A binder for this site on a GCN5 family acetyltransferase from Methylophilaceae had to suit mixed chemistry: strand backbone that can accept and donate hydrogen bonds, polar side chains that are costly to bury unpaired, and nonpolar groups spread over a helix and loops. The binder was a 125-residue nanobody. All structures and outcomes here reflect how a prediction model saw the interface, and none was measured experimentally.

Target sequence: MLIQRLAQASDVPVLCALVNAAYRGETSRAGWTTEADLLTGVRTSERTIQALLARDDACILIGEDASGVMAASVCLEQHPEETGTVKLGMIAVSPLLQNRGYGKAMILAAEKLAVSQWAAQRAQMMVISLREELIAFYRRLGYQPTGETLPFPHQPDMWQPQVENMQLITLQKSLSSPFAT

Starting nanobody: QVQLQESGGGLVQAGGSLRLSCAASGRTDSINVMGWFRQAPGKEREFVATIARRVGYTYYTDSVKGRFTISRDNAKNTVYLQMNSLKPDDTAVYYCAAVSQQVSPESVGDPEIYWGQGTQVTVSS

Computed backbone of the complex, before any changes:
């Protein structure tokens, strides 16, 4: 059970630590990530988070547990070119609070927020193609591959011997109307 | 608490135009999405148009695209529906709707939907 609120400037140090700790947890579980592999919005700096908070077309949703501990976060950004699409990024759950359904809860909350605040029609996210268990998780939430892929930037040779390329794939979900009964 | 007041309905001949207004009052700082729905006799209420007030994005049902325009005046907490090239099939009661949600660094509340009382639009042939 998470209590939700928007991030503000005073949250930046704790939020940065949360996102980067979640990166460390993903790296340990995934077994093949490098520091470059998590640049899709889950590895960040305080400067990057401050820049997001200054934008009118983005926000960061925070989930706190009953004790007031920051347990999870999701960044919402309006797509710069595709009207009605929200991009979800920096999706993090505290490594200490795993297996409590917080990831699902935060994704659904972010979808609802994008709908009620921006009348968003679609949600998108980018996932590293090798993260099959994470892709399966998002598919269970209703996300589907769009067919769009991007090569993994700048360090293709840092990568697992069994795979020639890591790619970023786009997953998308159609969102319900803000006025649905 | 939010109240919505529609105006601008009436009788018009096919091919004519009307402009509906919806003024929001009460706790309007929590309203970010507004829209218009309509209900023809014997039919279910259907979506017409939506506007996201801050970003200005607009969305329309296919049957009104190119003929209807939703717009906003955020200083007056008002949205408008300009209806051009009206057809008899546009005859309906038109309802304004708003989504209110308290969103802050302290909490994110549940969204609530508010509806106006409706305004009759009749398009004669």
């Amino acid at each position: 059970m998470l209590i939700q609120r928007l991030a503000q400037a005073s949250d930046v140090p704790v939020l940065c630590a949360l996102v980067n700790a979640a990166y460390r947890g993903e790296t340990s579980r995934a077994g093949w990530t490098t520091e470059a592999d998590l640049l899709t919005g889950v590895r960040t700096s305080e400067r990057t988070i401050q820049a997001l908070l200054a934008r009118d077309d983005a926000c960061i949703l925070i989930g706190e547990d009953a004790s007031g501990v920051m347990a999870a976060s999701v960044c919402l950004e309006q797509h710069p070119e595709e009207t009605g699409t929200v991009k979800l990024g920096m999706i993090a759950v505290s490594p200490l609070l795993q297996n409590r359904g917080y990831g699902k809860a935060m994704i659904l909350a972010a979808e609802k927020l994008a709908v009620s605040q921006w009348a968003a029609q679609r949600a998108q996210m980018m996932v590293i193609s090798l993260r099959e268990e994470l892709i399966a998780f998002y598919r269970r939430l209703g996300y589907q591959p769009t067919g769009e892929t991007l090569p993994f930037p700048h360090q293709p040779d840092m990568w697992q011997p069994q795979v020639e390329n890591m790619q970023l794939i786009t997953l998308q979900k159609s969102l319900s109307s803000p006025f649905a009964t | 608490q939010v109240q919505l007041q529609e105006s601008g309905g009436g009788l018009v001949q096919a091919g004519g135009s009307l402009r509906l207004s919806c003024a929001a009052s009460g706790r309007t700082d929590s309203i970010n999405v507004m829209g218009w729905f309509r209900q023809a006799p014997g039919k279910e209420r259907e979506f017409v148009a939506t506007i996201a007030r801050r970003v200005g994005y607009t969305y329309y049902t296919d049957s009104v695209k190119g003929r209807f325009t939703i717009s906003r005046d955020n200083a007056k907490n008002t949205v408008y529906l300009q209806m051009n090239s009206l057809k008899p099939d546009d005859t309906a009661v038109y309802y304004c709707a708003a989504v209110s949600q308290q969103v802050s660094p302290e909490s994110v509340g549940d969204p609530e939907i508010y509806w106006g009382q409706g305004t009759q639009v009749t398009v004669s042939s």

Numbering is sequential along each chain rather than by an antibody scheme. All mutations were in the nanobody, and target residues are marked as such.

## A52K/P111I

A52K/P111I was strongly disfavored relative to the starting design and gave no reliable pose. Ala52 in CDR2 had rested against target Trp118, and Pro111 in CDR3 against target Lys112. A long, charged lysine may have fitted poorly where a methyl group had sat.

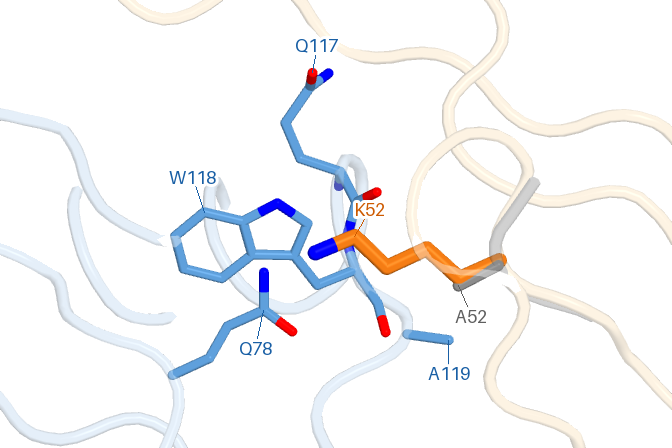
A52K, overlaid on the earlier pose near target Gln78, Gln117, Trp118 and Ala119, with the old side chain gray, the new one orange and target residues blue. Only one of the repeated predictions is pictured each time, with dashes for its possible hydrogen bonds; the text counts only contacts that most of the models share.

## M34F/E106K

M34F/E106K was superior by the score and became the current lead. Before and after, CDR1 residue 34 only grazed target Phe179, and CDR3 residue 106 target Arg5. Val33 lost contact with target Ser116 and Gln117. These contacts did not explain the gain.

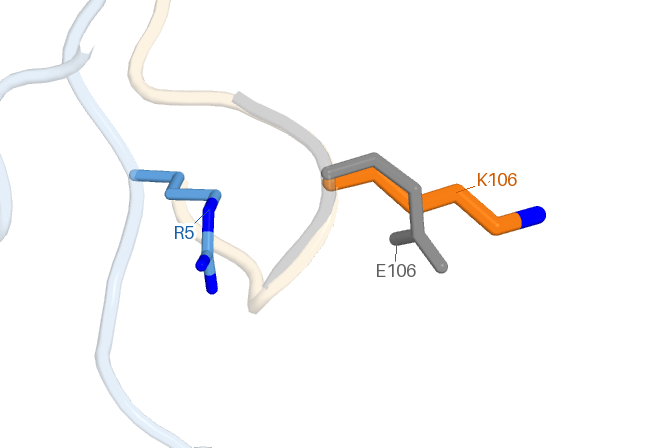
E106K beside target Arg5.

## V55S/Q101G/V103L/P105R

V55S/Q101G/V103L/P105R was far inferior by the score, and the model could not place it confidently. Val55 had contacted target Gln78, Val103 target Leu6 and Gln117, and Pro105 target Gln8. Glycine removed the Gln101 amide that had hydrogen-bonded to target Ser116 and Gln117, one of several possible causes.

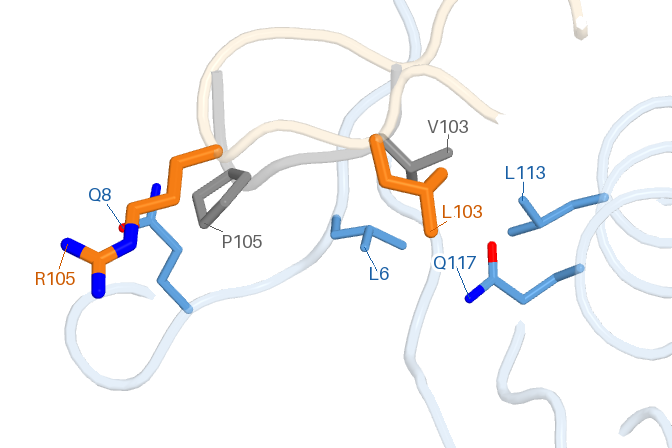
P105R and V103L with target Leu6, Gln8, Leu113 and Gln117.

## V55E/A97L/V103S/V108S

The calculation heavily disfavored V55E/A97L/V103S/V108S, which had no dependable pose. Ala97 had touched target Phe179, while Val108 had paired its backbone with target Gln4 and lain against target Gln4 and Arg5. Making three contacting valines polar probably sacrificed useful packing.

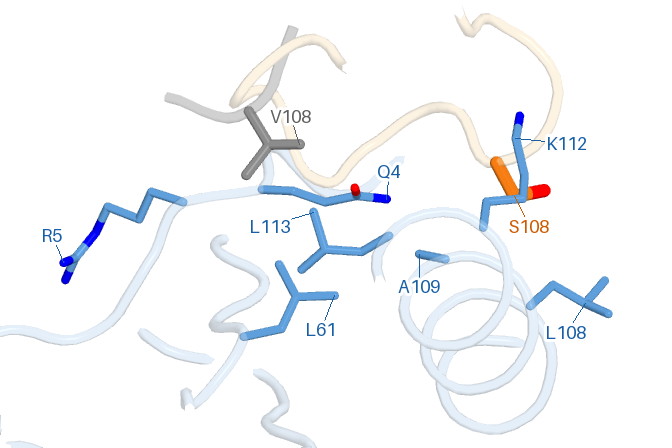
V108S, overlaid on the earlier pose near target Gln4, Arg5 and Leu61.

## G35S/Y59N

G35S/Y59N was predicted to be neutral and was not kept. Ser35 made fuller contact with target Phe179 than glycine had. Asn59 merely brushed target Gln121, whereas the CDR2 tyrosine had covered target Gly84, Ala119 and Gln121. Gains and losses may have cancelled.

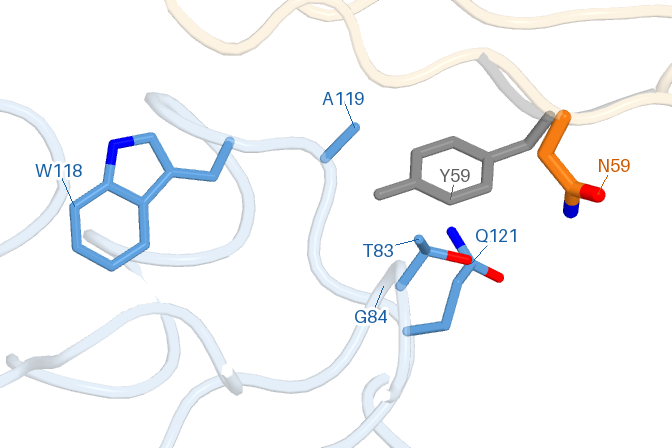
Y59N with target Gly84, Ala119 and Gln121.

## R53V/Y57N/S107R

R53V/Y57N/S107R was favored by the calculation and replaced the current lead. In CDR2, Asn57 kept tyrosine's hydrogen bond to target Gln78 but left target Thr83, and residue 53 still had no stable contact. Arg107 touched the target only lightly, as serine had. Its neighbor Val108 gained packing against target Leu6 and Leu61, a possible source of the benefit.

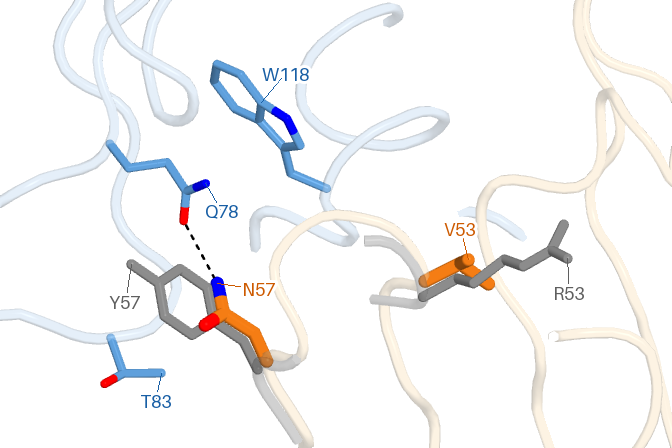
Y57N and R53V with target Gln78, Thr83 and Trp118.

## A52M/P105R

A52M/P105R was predicted to be strongly deleterious. Arg105 preserved proline's contact with target Gln8, but Met52 lay against target Ala119 and Pro178 instead of Trp118. Asn57 lost its hydrogen bond to target Gln78, suggesting that the longer methionine had displaced CDR2.

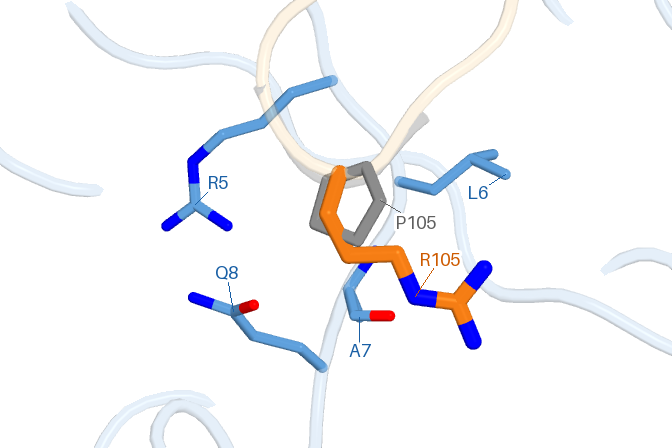
P105R with target Arg5, Leu6, Ala7 and Gln8.

## V99F/V103L/R107L

V99F/V103L/R107L scored far below the current lead and yielded no trustworthy pose. In CDR3, Val99 had nestled among target Ser116, Pro178 and Phe179, where a phenyl ring may have been too large. Val103's contacts with target Leu6 and Leu113 could also have been disturbed.

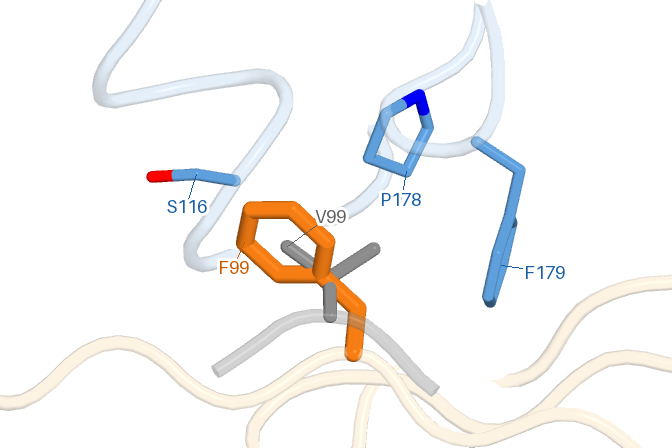
V99F with target Ser116, Pro178 and Phe179.

## N32S/T50V/V55L/A97W

The calculation was indifferent to N32S/T50V/V55L/A97W, so the current lead stayed. Ser32 added hydrogen bonds to target Gln117 and the target Ser116 backbone, and Val50 pressed against target Ala119. Leu55 traded target Gln78 and Trp118 for Asp56 and Asp57. Trp97 still met target Phe179, implying room for bulk there.

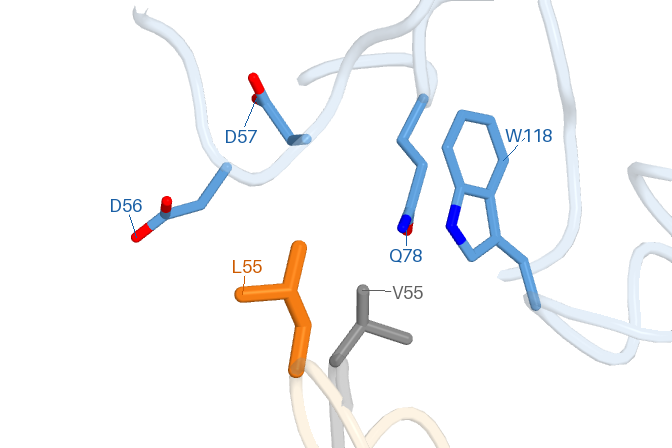
V55L with target Asp56, Asp57, Gln78 and Trp118.

## V33I/V103I/P111E/I113V

V33I/V103I/P111E/I113V was inferior by the score. Ile33 gained target Ser116, but Ile103 exchanged target Leu113 for Gln117, Glu111 lost target Lys112, and the shorter Val113 hardly reached target Phe179. Ser104 also lost its backbone hydrogen bond with target Leu6, so CDR3 was probably less well anchored.

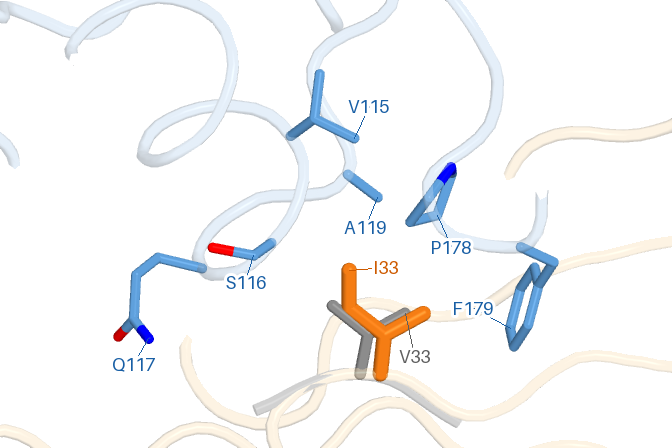
V33I with target Ser116, Ala119 and Phe179.

## V33S/G35W/S104L/V108W

V33S/G35W/S104L/V108W was sharply disfavored, and no credible pose emerged. Val33 had contacted target Ala119 and Phe179, while Ser104 and Val108 had paired with the backbone of target Leu6 and Gln4, respectively. Bulky residues at 104 and 108 may have blocked that close approach, though tryptophan at 35 was also a drastic change.

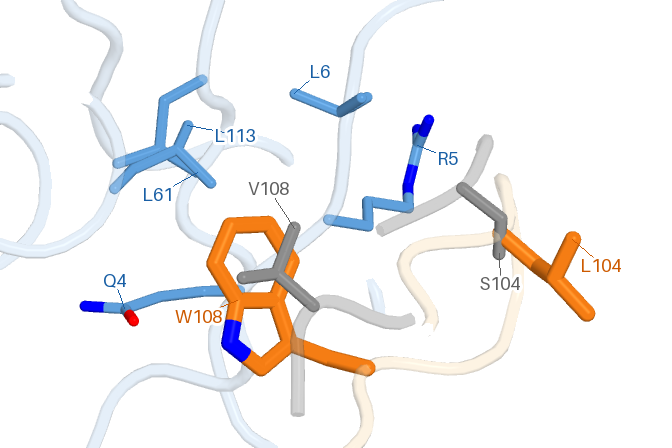
V108W and S104L with target Gln4, Arg5, Leu6 and Leu61.

## N32V/A52K/P105H/K106R

N32V/A52K/P105H/K106R was predicted to be highly deleterious. Val32 shifted from target Gln117 to Ser116, while residues 105 and 106 changed their contacts little. Lys52 hydrogen-bonded to the target Gln117 backbone but left target Trp118. Val55 lost target Trp118 too, and Asn57 its bond to target Gln78, again suggesting a displaced CDR2.

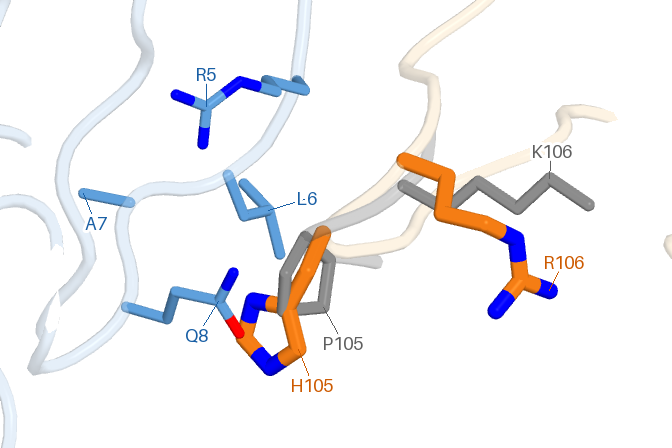
P105H and K106R with target Arg5, Leu6, Ala7 and Gln8.

## V53I/V55A/D110N

V53I/V55A/D110N was about level by the score and was set aside. Ala55 retained only faint contact with target Gln78 and Trp118, and neither Ile53 nor Asn110 engaged the target steadily. A new hydrogen bond from Asn57 to the target Trp118 backbone may have compensated.

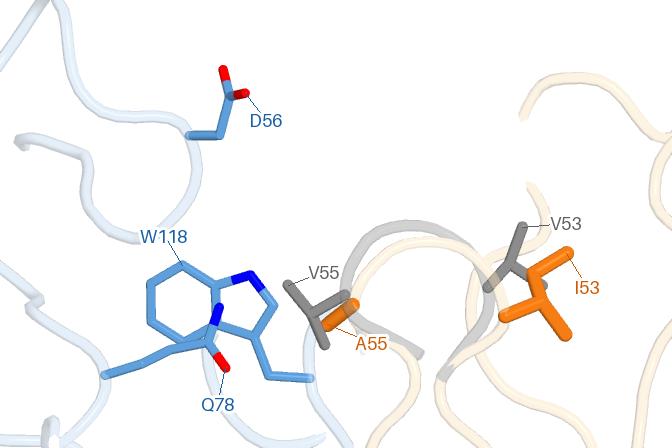
V55A and V53I with target Asp56, Gln78 and Trp118.

## G56P/S100A/V103A/S104G

G56P/S100A/V103A/S104G was predicted to be beneficial and became the current lead. Ala103 kept target Leu6 but released target Leu113, and Gly104 preserved the backbone bond with target Leu6. Pro56 grazed target Thr83, while Ala100 stayed clear. Asn32 and Asn57 gained hydrogen bonds to the backbone of target Ser116 and Gly84, respectively, as Tyr59 withdrew from target Gly84 and Ala119. Smaller CDR3 side chains may have eased the fit, but no mutation was isolated.

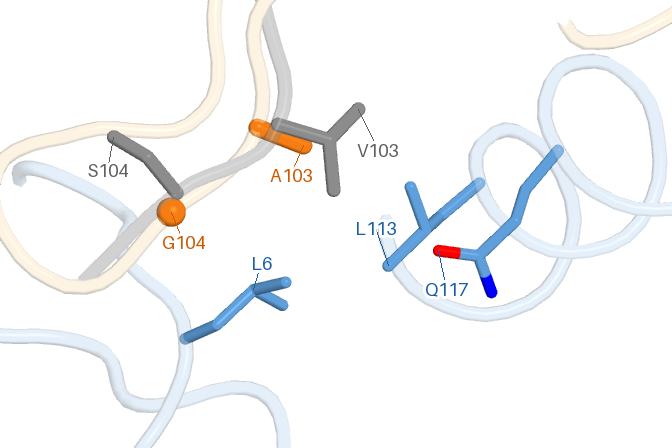
V103A and S104G with target Leu6, Leu113 and Gln117.

## N32H/G104A/R107Y/I113K

The calculation disfavored N32H/G104A/R107Y/I113K. Lys113 added hydrogen bonds to the backbone of target Phe179 and Ala180, Arg54 formed a salt bridge with target Asp56, and Tyr107 remained peripheral. However, His32 lost the bond to target Ser116, and Ala104 the bond to target Leu6. Those losses apparently outweighed the gains.

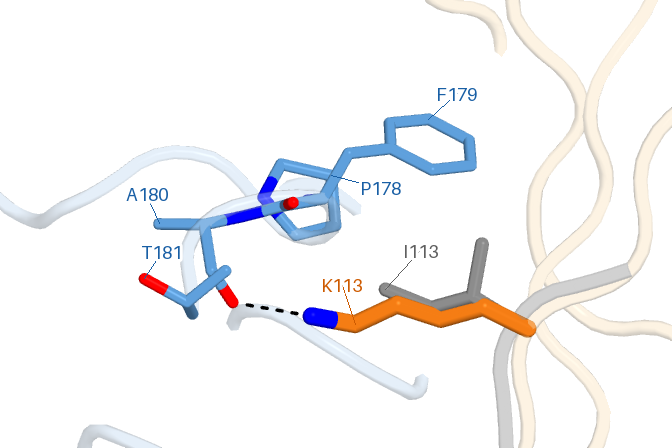
I113K with target Pro178, Phe179, Ala180 and Thr181.

## A52G/R107F

A52G/R107F was markedly inferior by the score. Phe107 skimmed target Gln4 and Arg5 as arginine had. Gly52 lost target Trp118, and Asn32 its bond to the target Ser116 backbone. The alanine methyl may have helped seat the nanobody, although an effect of R107F could not be excluded.

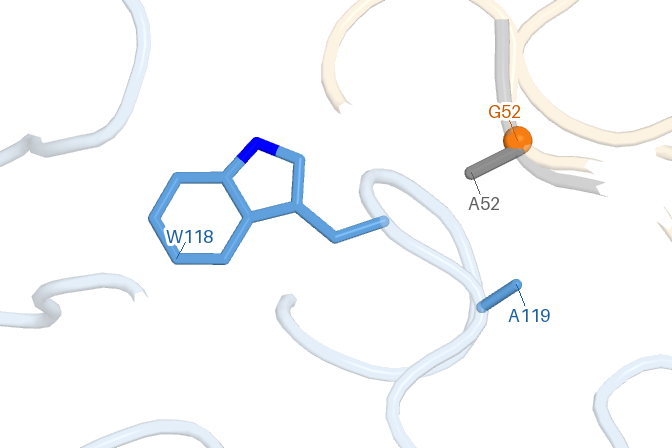
A52G with target Trp118 and Ala119.

## The final design and the target's preferences

The best design combined M34F/E106K, R53V/Y57N/S107R and G56P/S100A/V103A/S104G. It was far superior to the start by the score, with a confidently predicted interface.

Final nanobody: QVQLQESGGGLVQAGGSLRLSCAASGRTDSINVFGWFRQAPGKEREFVATIAVRVPNTYYTDSVKGRFTISRDNAKNTVYLQMNSLKPDDTAVYYCAAVAQQAGPKRVGDPEIYWGQGTQVTVSS

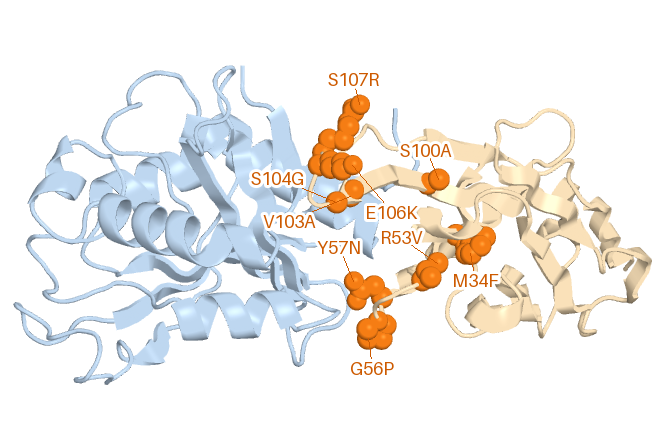
The whole final complex, with the target pale blue, the nanobody pale orange and side chains differing from the start as orange spheres.

Every mutant carried several mutations, so preferences at single positions are inferences. The predictions favored backbone pairing of nanobody residues 104 and 108 with target Leu6 and Gln4, supported by alanine at 103, glycine at 104, proline at 105 and valine at 108. They also favored nonpolar packing around target Phe179 from Val33, Phe37, Ala97, Val99 and Ile113, and an alanine at 52 against target Trp118.

The preferred polar contacts came from amide residues: Asn32 and Gln101 to target Ser116, and Asn57 to target Gln78 and the backbone of target Gly84 and Trp118. Positions 55, 59 and 97 appeared more tolerant of change.

The calculations argued against enlarging or removing the side chain at 52, replacing Pro105 or Val108, putting an aromatic ring at 99, or exchanging Arg107 for a hydrophobic residue. New polar contacts did not appear to make up for losing the packing on target Trp118 or the backbone bond to target Leu6.